Mutating a nanobody against an Acinetobacter phage tail assembly protein

The target is a phage tail assembly protein from Acinetobacter: MSNEENNLEEFQTPYDYTLIVPLVGSNGETITTINLQEPIISEIEMMAENSKKFGSMKAFKTMLANHTKLDVGTINKMGARDLNGIQKYYDYFLEGPTNTK

The starting nanobody, numbered sequentially along its chain: EVQLVESGGGLVQAGGSLRLSCVASGITIGKRFMAWYRQPPGNERDWVATIARDLPLYADSVKGRFTVSRDNAKNTLYLQMNSLEPEDTATYYCWDFKYDIWGQGTLVTVSS

In silico complex, binder last:
């Protein structure tokens, strides 16, 4: 089994990410897993456009809300450890693999 | 500390070319999501070009004239600007998505 196949499985798209701290959605539902996706070209363009007006974090959260089908208010309740894990997933696609070995 | 420093701006005649450089320190630019923006005099900052991994993207106003690229050996992001028009006059800024940091800018003036 090649390292490339293992890396693709770690960063598959779509990917069900399990939250360390569950969220409570706008309808009161408990959310334990969120769906992450590789950004498409139009989303990368929109992040650049939105970053001009709102900064990169708000631009990122807007894309995340669209991918997870959650409102930004719910996304804003996310714990820092979960945000860090989610950012690592998207960094793979936007910046490539890190040299952390 | 992470820093981005732009250079290569100056005065150029319409139809001319310039290459801007953005030298990064404190980070390795690698395949990072980075972009060029410009601020025309008296106006808001506008997006020009983005590069994410190996994917360059351009604003419609610069497509076919500008090229974004990077040289990892020099830890530098470039913007090659060809067929310059007076409307391209602006201060050009390099930006990194992850750290949301900007350079201090380099002025490009295109004379008619």

All structures and binding effects described here are computed predictions, not measurements.

The first mutant carries p.Arg32Asn, which basically pushes predicted binding downward. In the starting design, CDR1 residue Arg32 lies against target Glu95 and forms a salt bridge with it. Asparagine is shorter and neutral, so losing that charge pairing is a plausible cause, although the mutant cannot be placed reliably on the target. The starting design remains the incumbent.

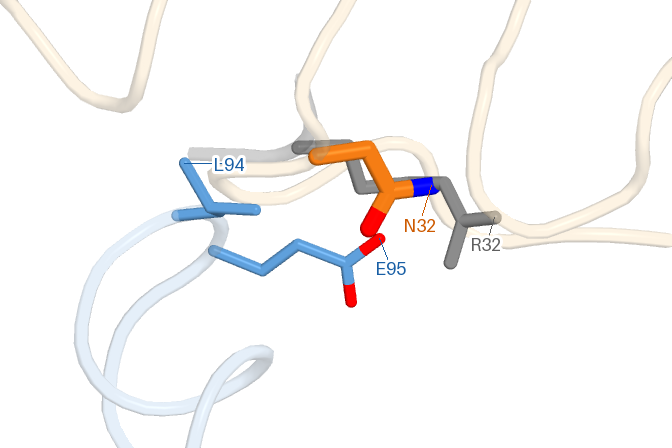
The p.Arg32Asn mutation laid onto the starting pose near target Leu94 and Glu95, with the old side chain gray, the new one orange and target residues blue. Dashes in these pictures mark polar contacts in a single prediction; some don't hold up in repeat predictions, and the text doesn't count them.

For p.Lys98Tyr, the affinity annotation is a predicted decline from the incumbent. Lys98, in CDR3, rests against target Asp91 and makes a salt bridge to it. The mutant's pose is uncertain, but an uncharged ring cannot replace that ionic interaction, which may account for the drop. Lysine stays.

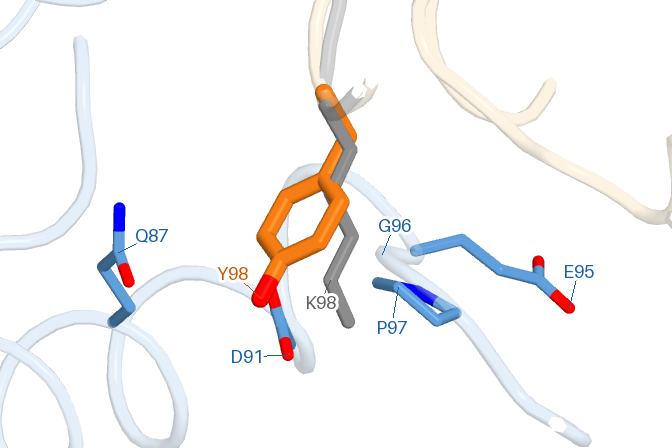
Position 98 with p.Lys98Tyr, near target Asp91 and Glu95.

With the incumbent as the baseline, p.Arg53His lowers predicted affinity. Arg53, in CDR2, hydrogen bonds to the backbone of target Tyr92, lies along Phe93 through Gly96, and shares a main-chain hydrogen bond with Leu94. No dependable pose emerges with histidine. Its rigid ring may fit poorly against this stretch of the target, and the mutation is dropped.

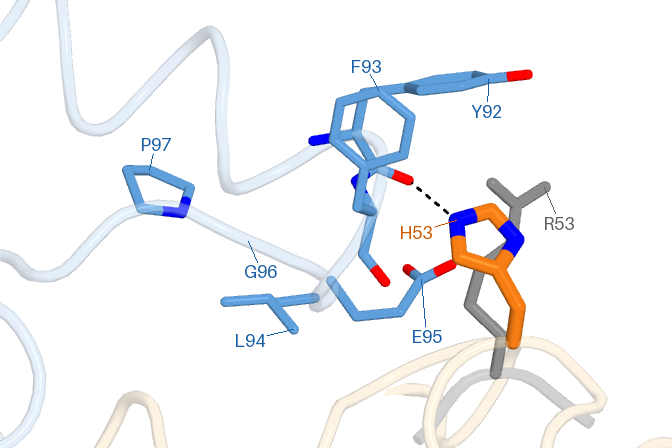
The p.Arg53His mutation beside target residues Tyr92 through Pro97.

Together, p.Phe97Val and p.Asp100Gln push modelled binding downward. Both sit in CDR3. Phe97 covers target Met47, Ser56 and Phe60 and hydrogen bonds to Ser56 through its backbone, while Asp100 touches Ser56 and bonds to that residue's backbone. Valine offers less nonpolar surface, and glutamine is longer than aspartate and uncharged. With two changes and no reliable pose, the loss cannot be assigned to either, and neither is kept.

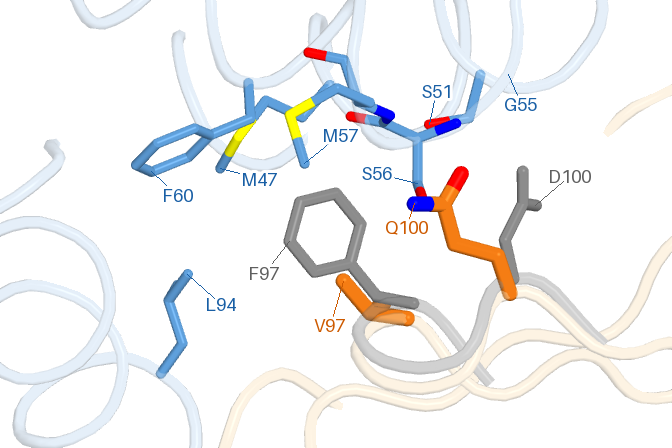
The p.Phe97Val and p.Asp100Gln mutations laid onto the incumbent's pose near target Met47, Ser56 and Phe60.

The annotation for p.Arg53Asn is an improvement in predicted affinity over the incumbent. The hydrogen bond that Arg53 makes to the backbone of target Tyr92 gives way to one from Asn53 to the backbone of Phe93. Contact with Gly96 goes, but Phe93, Leu94 and Glu95 remain covered, and the main-chain bond to Leu94 holds. Elsewhere, binder Trp47 gains contact with target Glu45. A compact amide seems to suit this exposed backbone, with no need for a positive charge. This mutant becomes the incumbent.

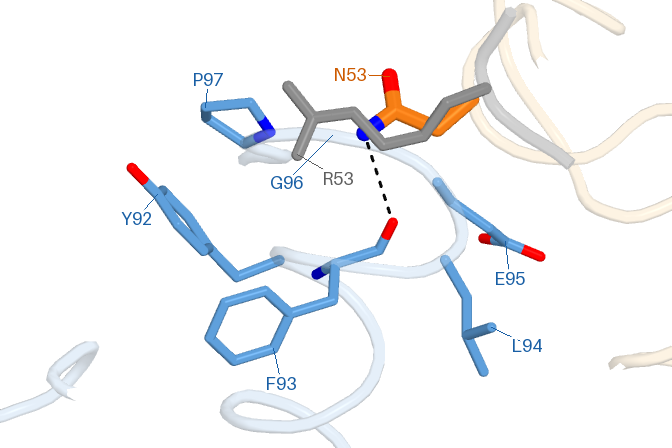
Position 53 with p.Arg53Asn, alongside target Tyr92, Phe93, Leu94 and Glu95.

Against the new baseline, p.Thr50Trp sharply lowers predicted affinity. Thr50, in CDR2, only grazes Ile44 and Ala48 on a target helix. The mutant yields no trustworthy pose, so crowding is only an inference, but a bulky indole may be more than this gap can hold. Threonine stays.

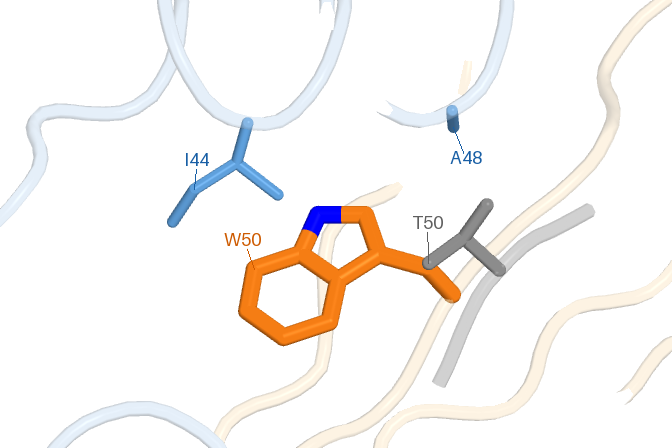
The p.Thr50Trp mutation facing target Ile44 and Ala48.

Basically, p.Lys98Ser pushes expected binding far downward. Binder Lys98 still forms its salt bridge with target Asp91 in the incumbent, and serine has neither the charge nor the reach to do so. The mutant's placement is unresolved and it is discarded. Since a large and a small neutral residue both lose here, charge looks like the missing property.

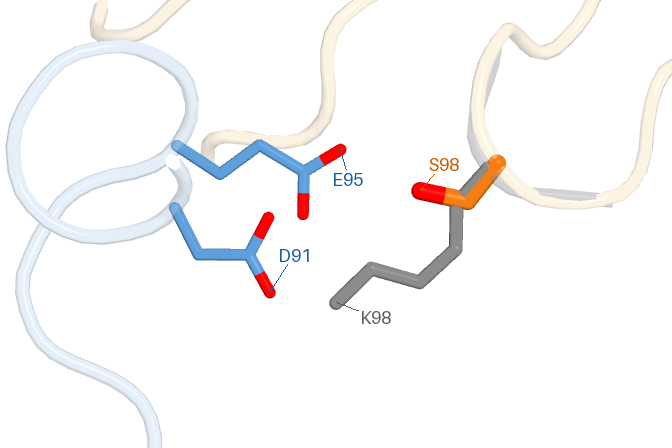
The p.Lys98Ser mutation laid onto the incumbent's pose near target Asp91 and Glu95.

For p.Asp100Asn, the annotation is a large predicted decline. Binder Asp100 sits against target Gly55 and Ser56 and hydrogen bonds to the Ser56 backbone. Asparagine keeps nearly the same shape but removes the charge, and the model no longer settles on a pose. A carboxylate is a stronger acceptor for a backbone NH than an amide is, which could explain the sensitivity. Aspartate is retained.

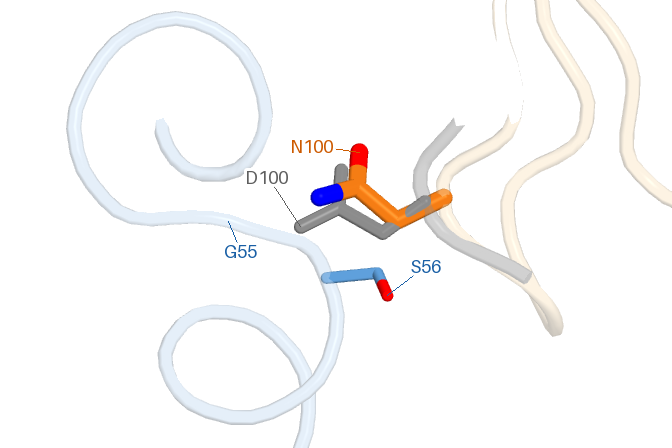
Position 100 with p.Asp100Asn, next to target Gly55 and Ser56.

Relative to the incumbent, p.Asn53Ala lowers computed affinity. Binder Ala53 keeps the main-chain hydrogen bond with target Leu94, but loses the bond to the Phe93 backbone and the packing along Phe93, Leu94 and Glu95. This suggests that the asparagine side chain contributes something of its own, beyond being smaller than arginine. Asn53 stays.

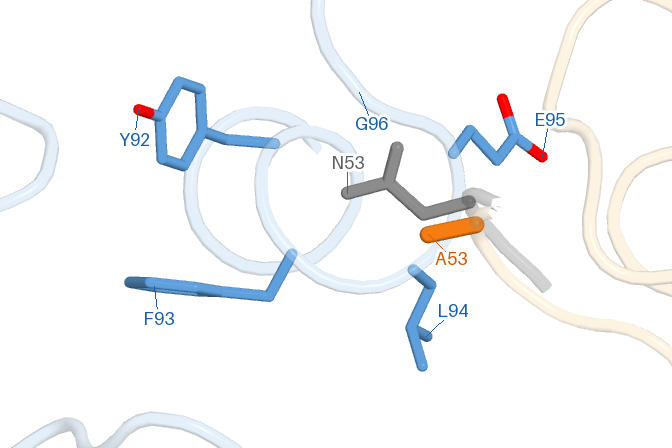
The p.Asn53Ala mutation near target Phe93, Leu94 and Glu95.

The pair p.Leu57Ile and p.Phe97Val pushes predicted binding steeply downward. Leu57, in CDR2, makes nonpolar contact with target Ile41 and Ile44, and binder Phe97 lies over Met47, Ser56 and Phe60. Both replacements branch close to the backbone, which could disturb the fit, but there is no credible pose to check. Valine at 97 again appears in a losing mutant, though never alone, so its share is unknown. Both mutations are dropped.

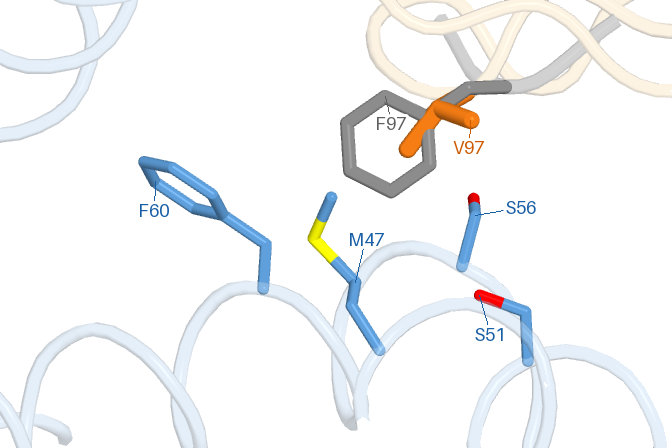
The p.Phe97Val mutation among target Met47, Ser51, Ser56 and Phe60.

For p.Lys31Arg with p.Asn53Gly, the annotation is a predicted decline from the incumbent. Lys31, in CDR1, leans on target Glu95, and arginine preserves its charge. Glycine removes the binder side chain that bonds to the Phe93 backbone and makes CDR2 more flexible. The loss agrees with the alanine result, but the pose is uncertain and an effect from position 31 cannot be excluded. The incumbent stands.

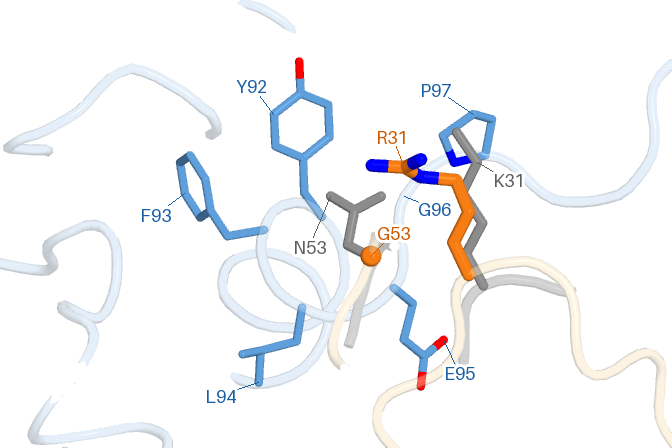
The p.Lys31Arg and p.Asn53Gly mutations with target residues Tyr92 through Pro97.

With the same baseline, p.Lys31Pro plus p.Asp100Glu greatly lowers modelled affinity. Proline removes a positive charge beside target Glu95 and constrains the CDR1 backbone. Glutamate keeps the charge of binder Asp100 but extends it by a methylene, possibly overshooting the backbone of target Ser56. Either could be responsible, and no firm placement is available to separate them. Neither is carried forward.

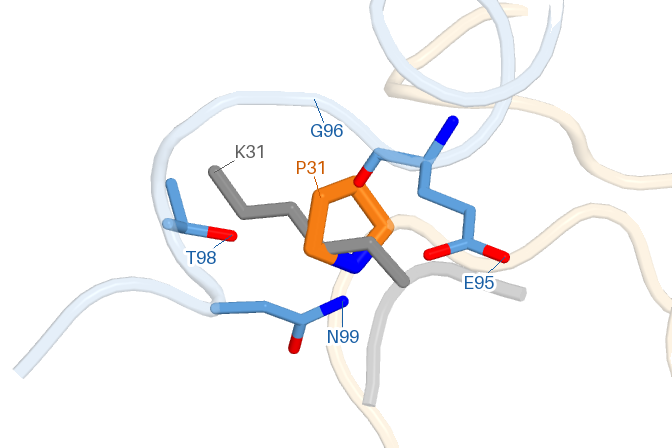
The p.Lys31Pro mutation near target Glu95, Gly96, Thr98 and Asn99.

Basically, p.Lys98Arg pushes predicted binding upward. Binder residue 98 forms a salt bridge with target Asp91 both before and after, so the contacts alone do not explain the gain. Arginine's broad guanidinium group may engage the carboxylate more favorably, and a need for positive charge fits the tyrosine and serine results. This mutant, carrying Asn53 and Arg98, becomes the incumbent.

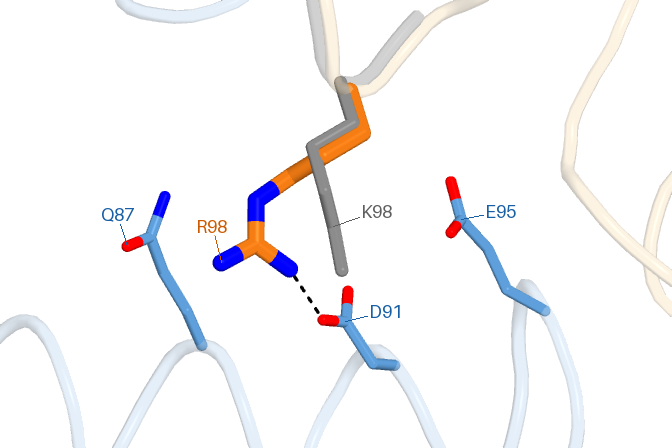
Position 98 with p.Lys98Arg, near target Gln87, Asp91 and Glu95.

The annotation for p.Arg32Tyr is a large decline in expected affinity. Binder Arg32 now only brushes target Leu94 and Glu95, yet the tyrosine mutant has no reliable pose. Such light contact does not explain so large a loss. Arginine may help through longer-range attraction to this acidic region or by supporting the shape of CDR1, either of which would also fit the asparagine result. Arg32 stays.

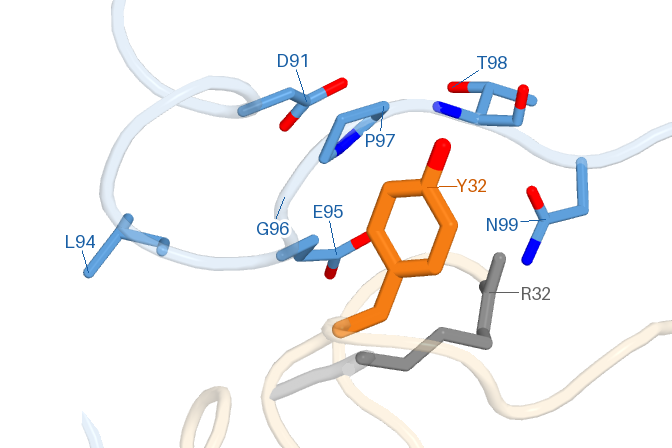
The p.Arg32Tyr mutation laid onto the incumbent's pose near target Asp91, Leu94 and Glu95.

Compared with the incumbent, p.Thr50Ile with p.Phe97Tyr greatly raises predicted affinity. Where binder Thr50 only skims target Ile44 and Ala48, Ile50 settles against Glu45 and Ala48. Binder Tyr97 keeps the contacts with Met47 and Ser56 and the backbone hydrogen bond to Ser56, but loses Phe60. In the framework, Tyr37 gains contact with target Ala48, while Asp46 comes near the like charge of target Glu49.

Isoleucine plausibly fills a gap that tryptophan overfills, and tyrosine preserves the aromatic ring at 97. Neither mutation is tested alone, so the gain belongs to the pair, and both enter the incumbent.

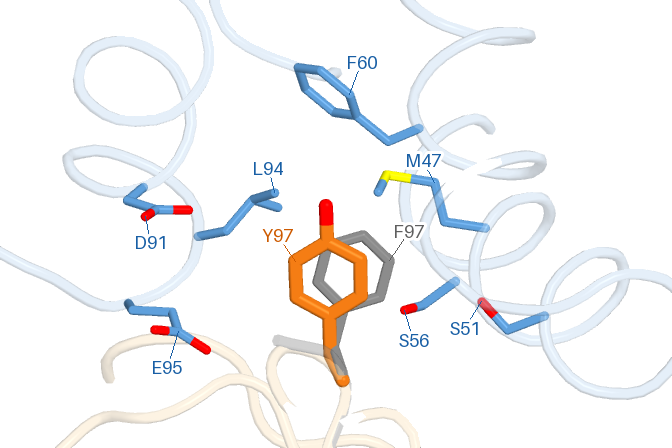
The p.Phe97Tyr mutation with target Met47, Ser56, Phe60 and Leu94.

Together, p.Arg32His and p.Phe33Tyr push computed binding far downward. Binder Arg32 has only marginal contact with target Leu94 and Glu95. Its CDR1 neighbor Phe33 nestles among Ile44, Met47, Leu94 and Glu95 and hydrogen bonds to Glu95 through its backbone. Histidine gives up most of the positive charge, and tyrosine brings a hydroxyl to a largely nonpolar patch. The pose is indeterminate, this mutant cannot apportion the loss, and both mutations are dropped.

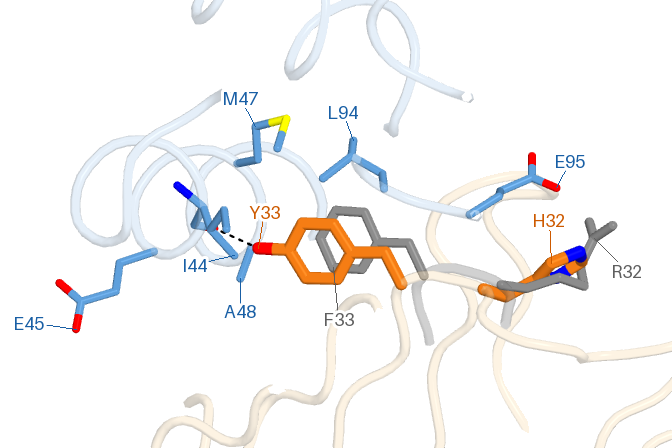
The p.Arg32His and p.Phe33Tyr mutations near target Ile44, Met47, Leu94 and Glu95.

For p.Phe33Tyr alone, the annotation is a predicted decline from the incumbent. Binder Tyr33 retains the contacts of phenylalanine and adds hydrogen bonds to the backbone of target Ile44 and Ala48, so the contacts do not account for the result. Burying the hydroxyl may cost more than bonding to an already hydrogen-bonded helix repays. The steeper fall of the double mutant suggests that p.Arg32His adds a penalty of its own. Phe33 stays.

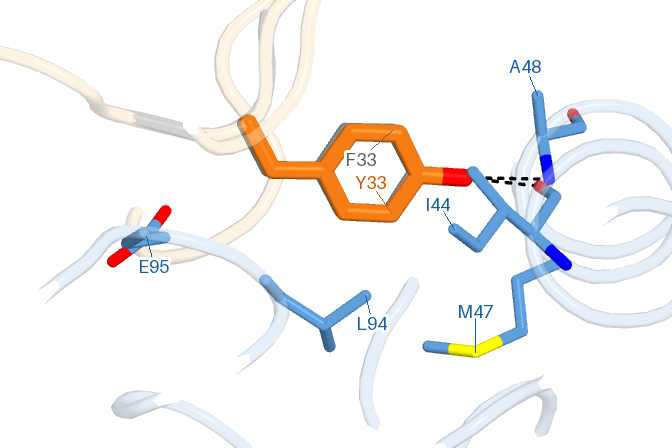
Position 33 with p.Phe33Tyr, among target Ile44, Met47, Ala48 and Leu94.

The best design overall carries p.Thr50Ile, p.Arg53Asn, p.Phe97Tyr and p.Lys98Arg. Its interface is modelled with confidence, and it is predicted to bind far better than the starting nanobody.

Its sequence: EVQLVESGGGLVQAGGSLRLSCVASGITIGKRFMAWYRQPPGNERDWVAIIANDLPLYADSVKGRFTVSRDNAKNTLYLQMNSLEPEDTATYYCWDYRYDIWGQGTLVTVSS

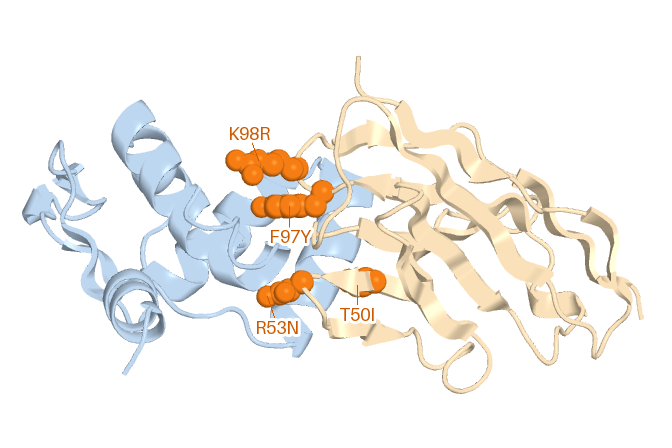
The final complex, with the target pale blue, the binder pale orange and the side chains that differ from the start shown as orange spheres.

Against this target, the predictions favor nonpolar cover over the helical face from Ile41 to Ala48 and the nearby Leu94. The binder supplies it with Phe33, Trp47, a medium-sized Ile50, Leu57 and an aromatic residue at 97, with Ile50 and Tyr97 supported only as a pair. Binder Glu44 and Asp46 form salt bridges with target Lys52, though these framework positions are untested.

The predictions also favor positive charge toward target Asp91 and Glu95, best provided by binder Arg98, which bridges both in the final model. Arginine is worth keeping at 32 despite its light contact. Target backbone provides further anchors, with Ser56 suiting a short carboxylate at binder position 100. Beside target Phe93 and Leu94, asparagine is the preferred residue at 53, although the final model retains only its main-chain bond to Leu94.

The changes to avoid, on these predictions, are neutral residues at binder positions 32 and 98, an amide at 100, tryptophan at 50, histidine or alanine at 53, and a hydroxyl on the ring at 33, even though it appears to add hydrogen bonds.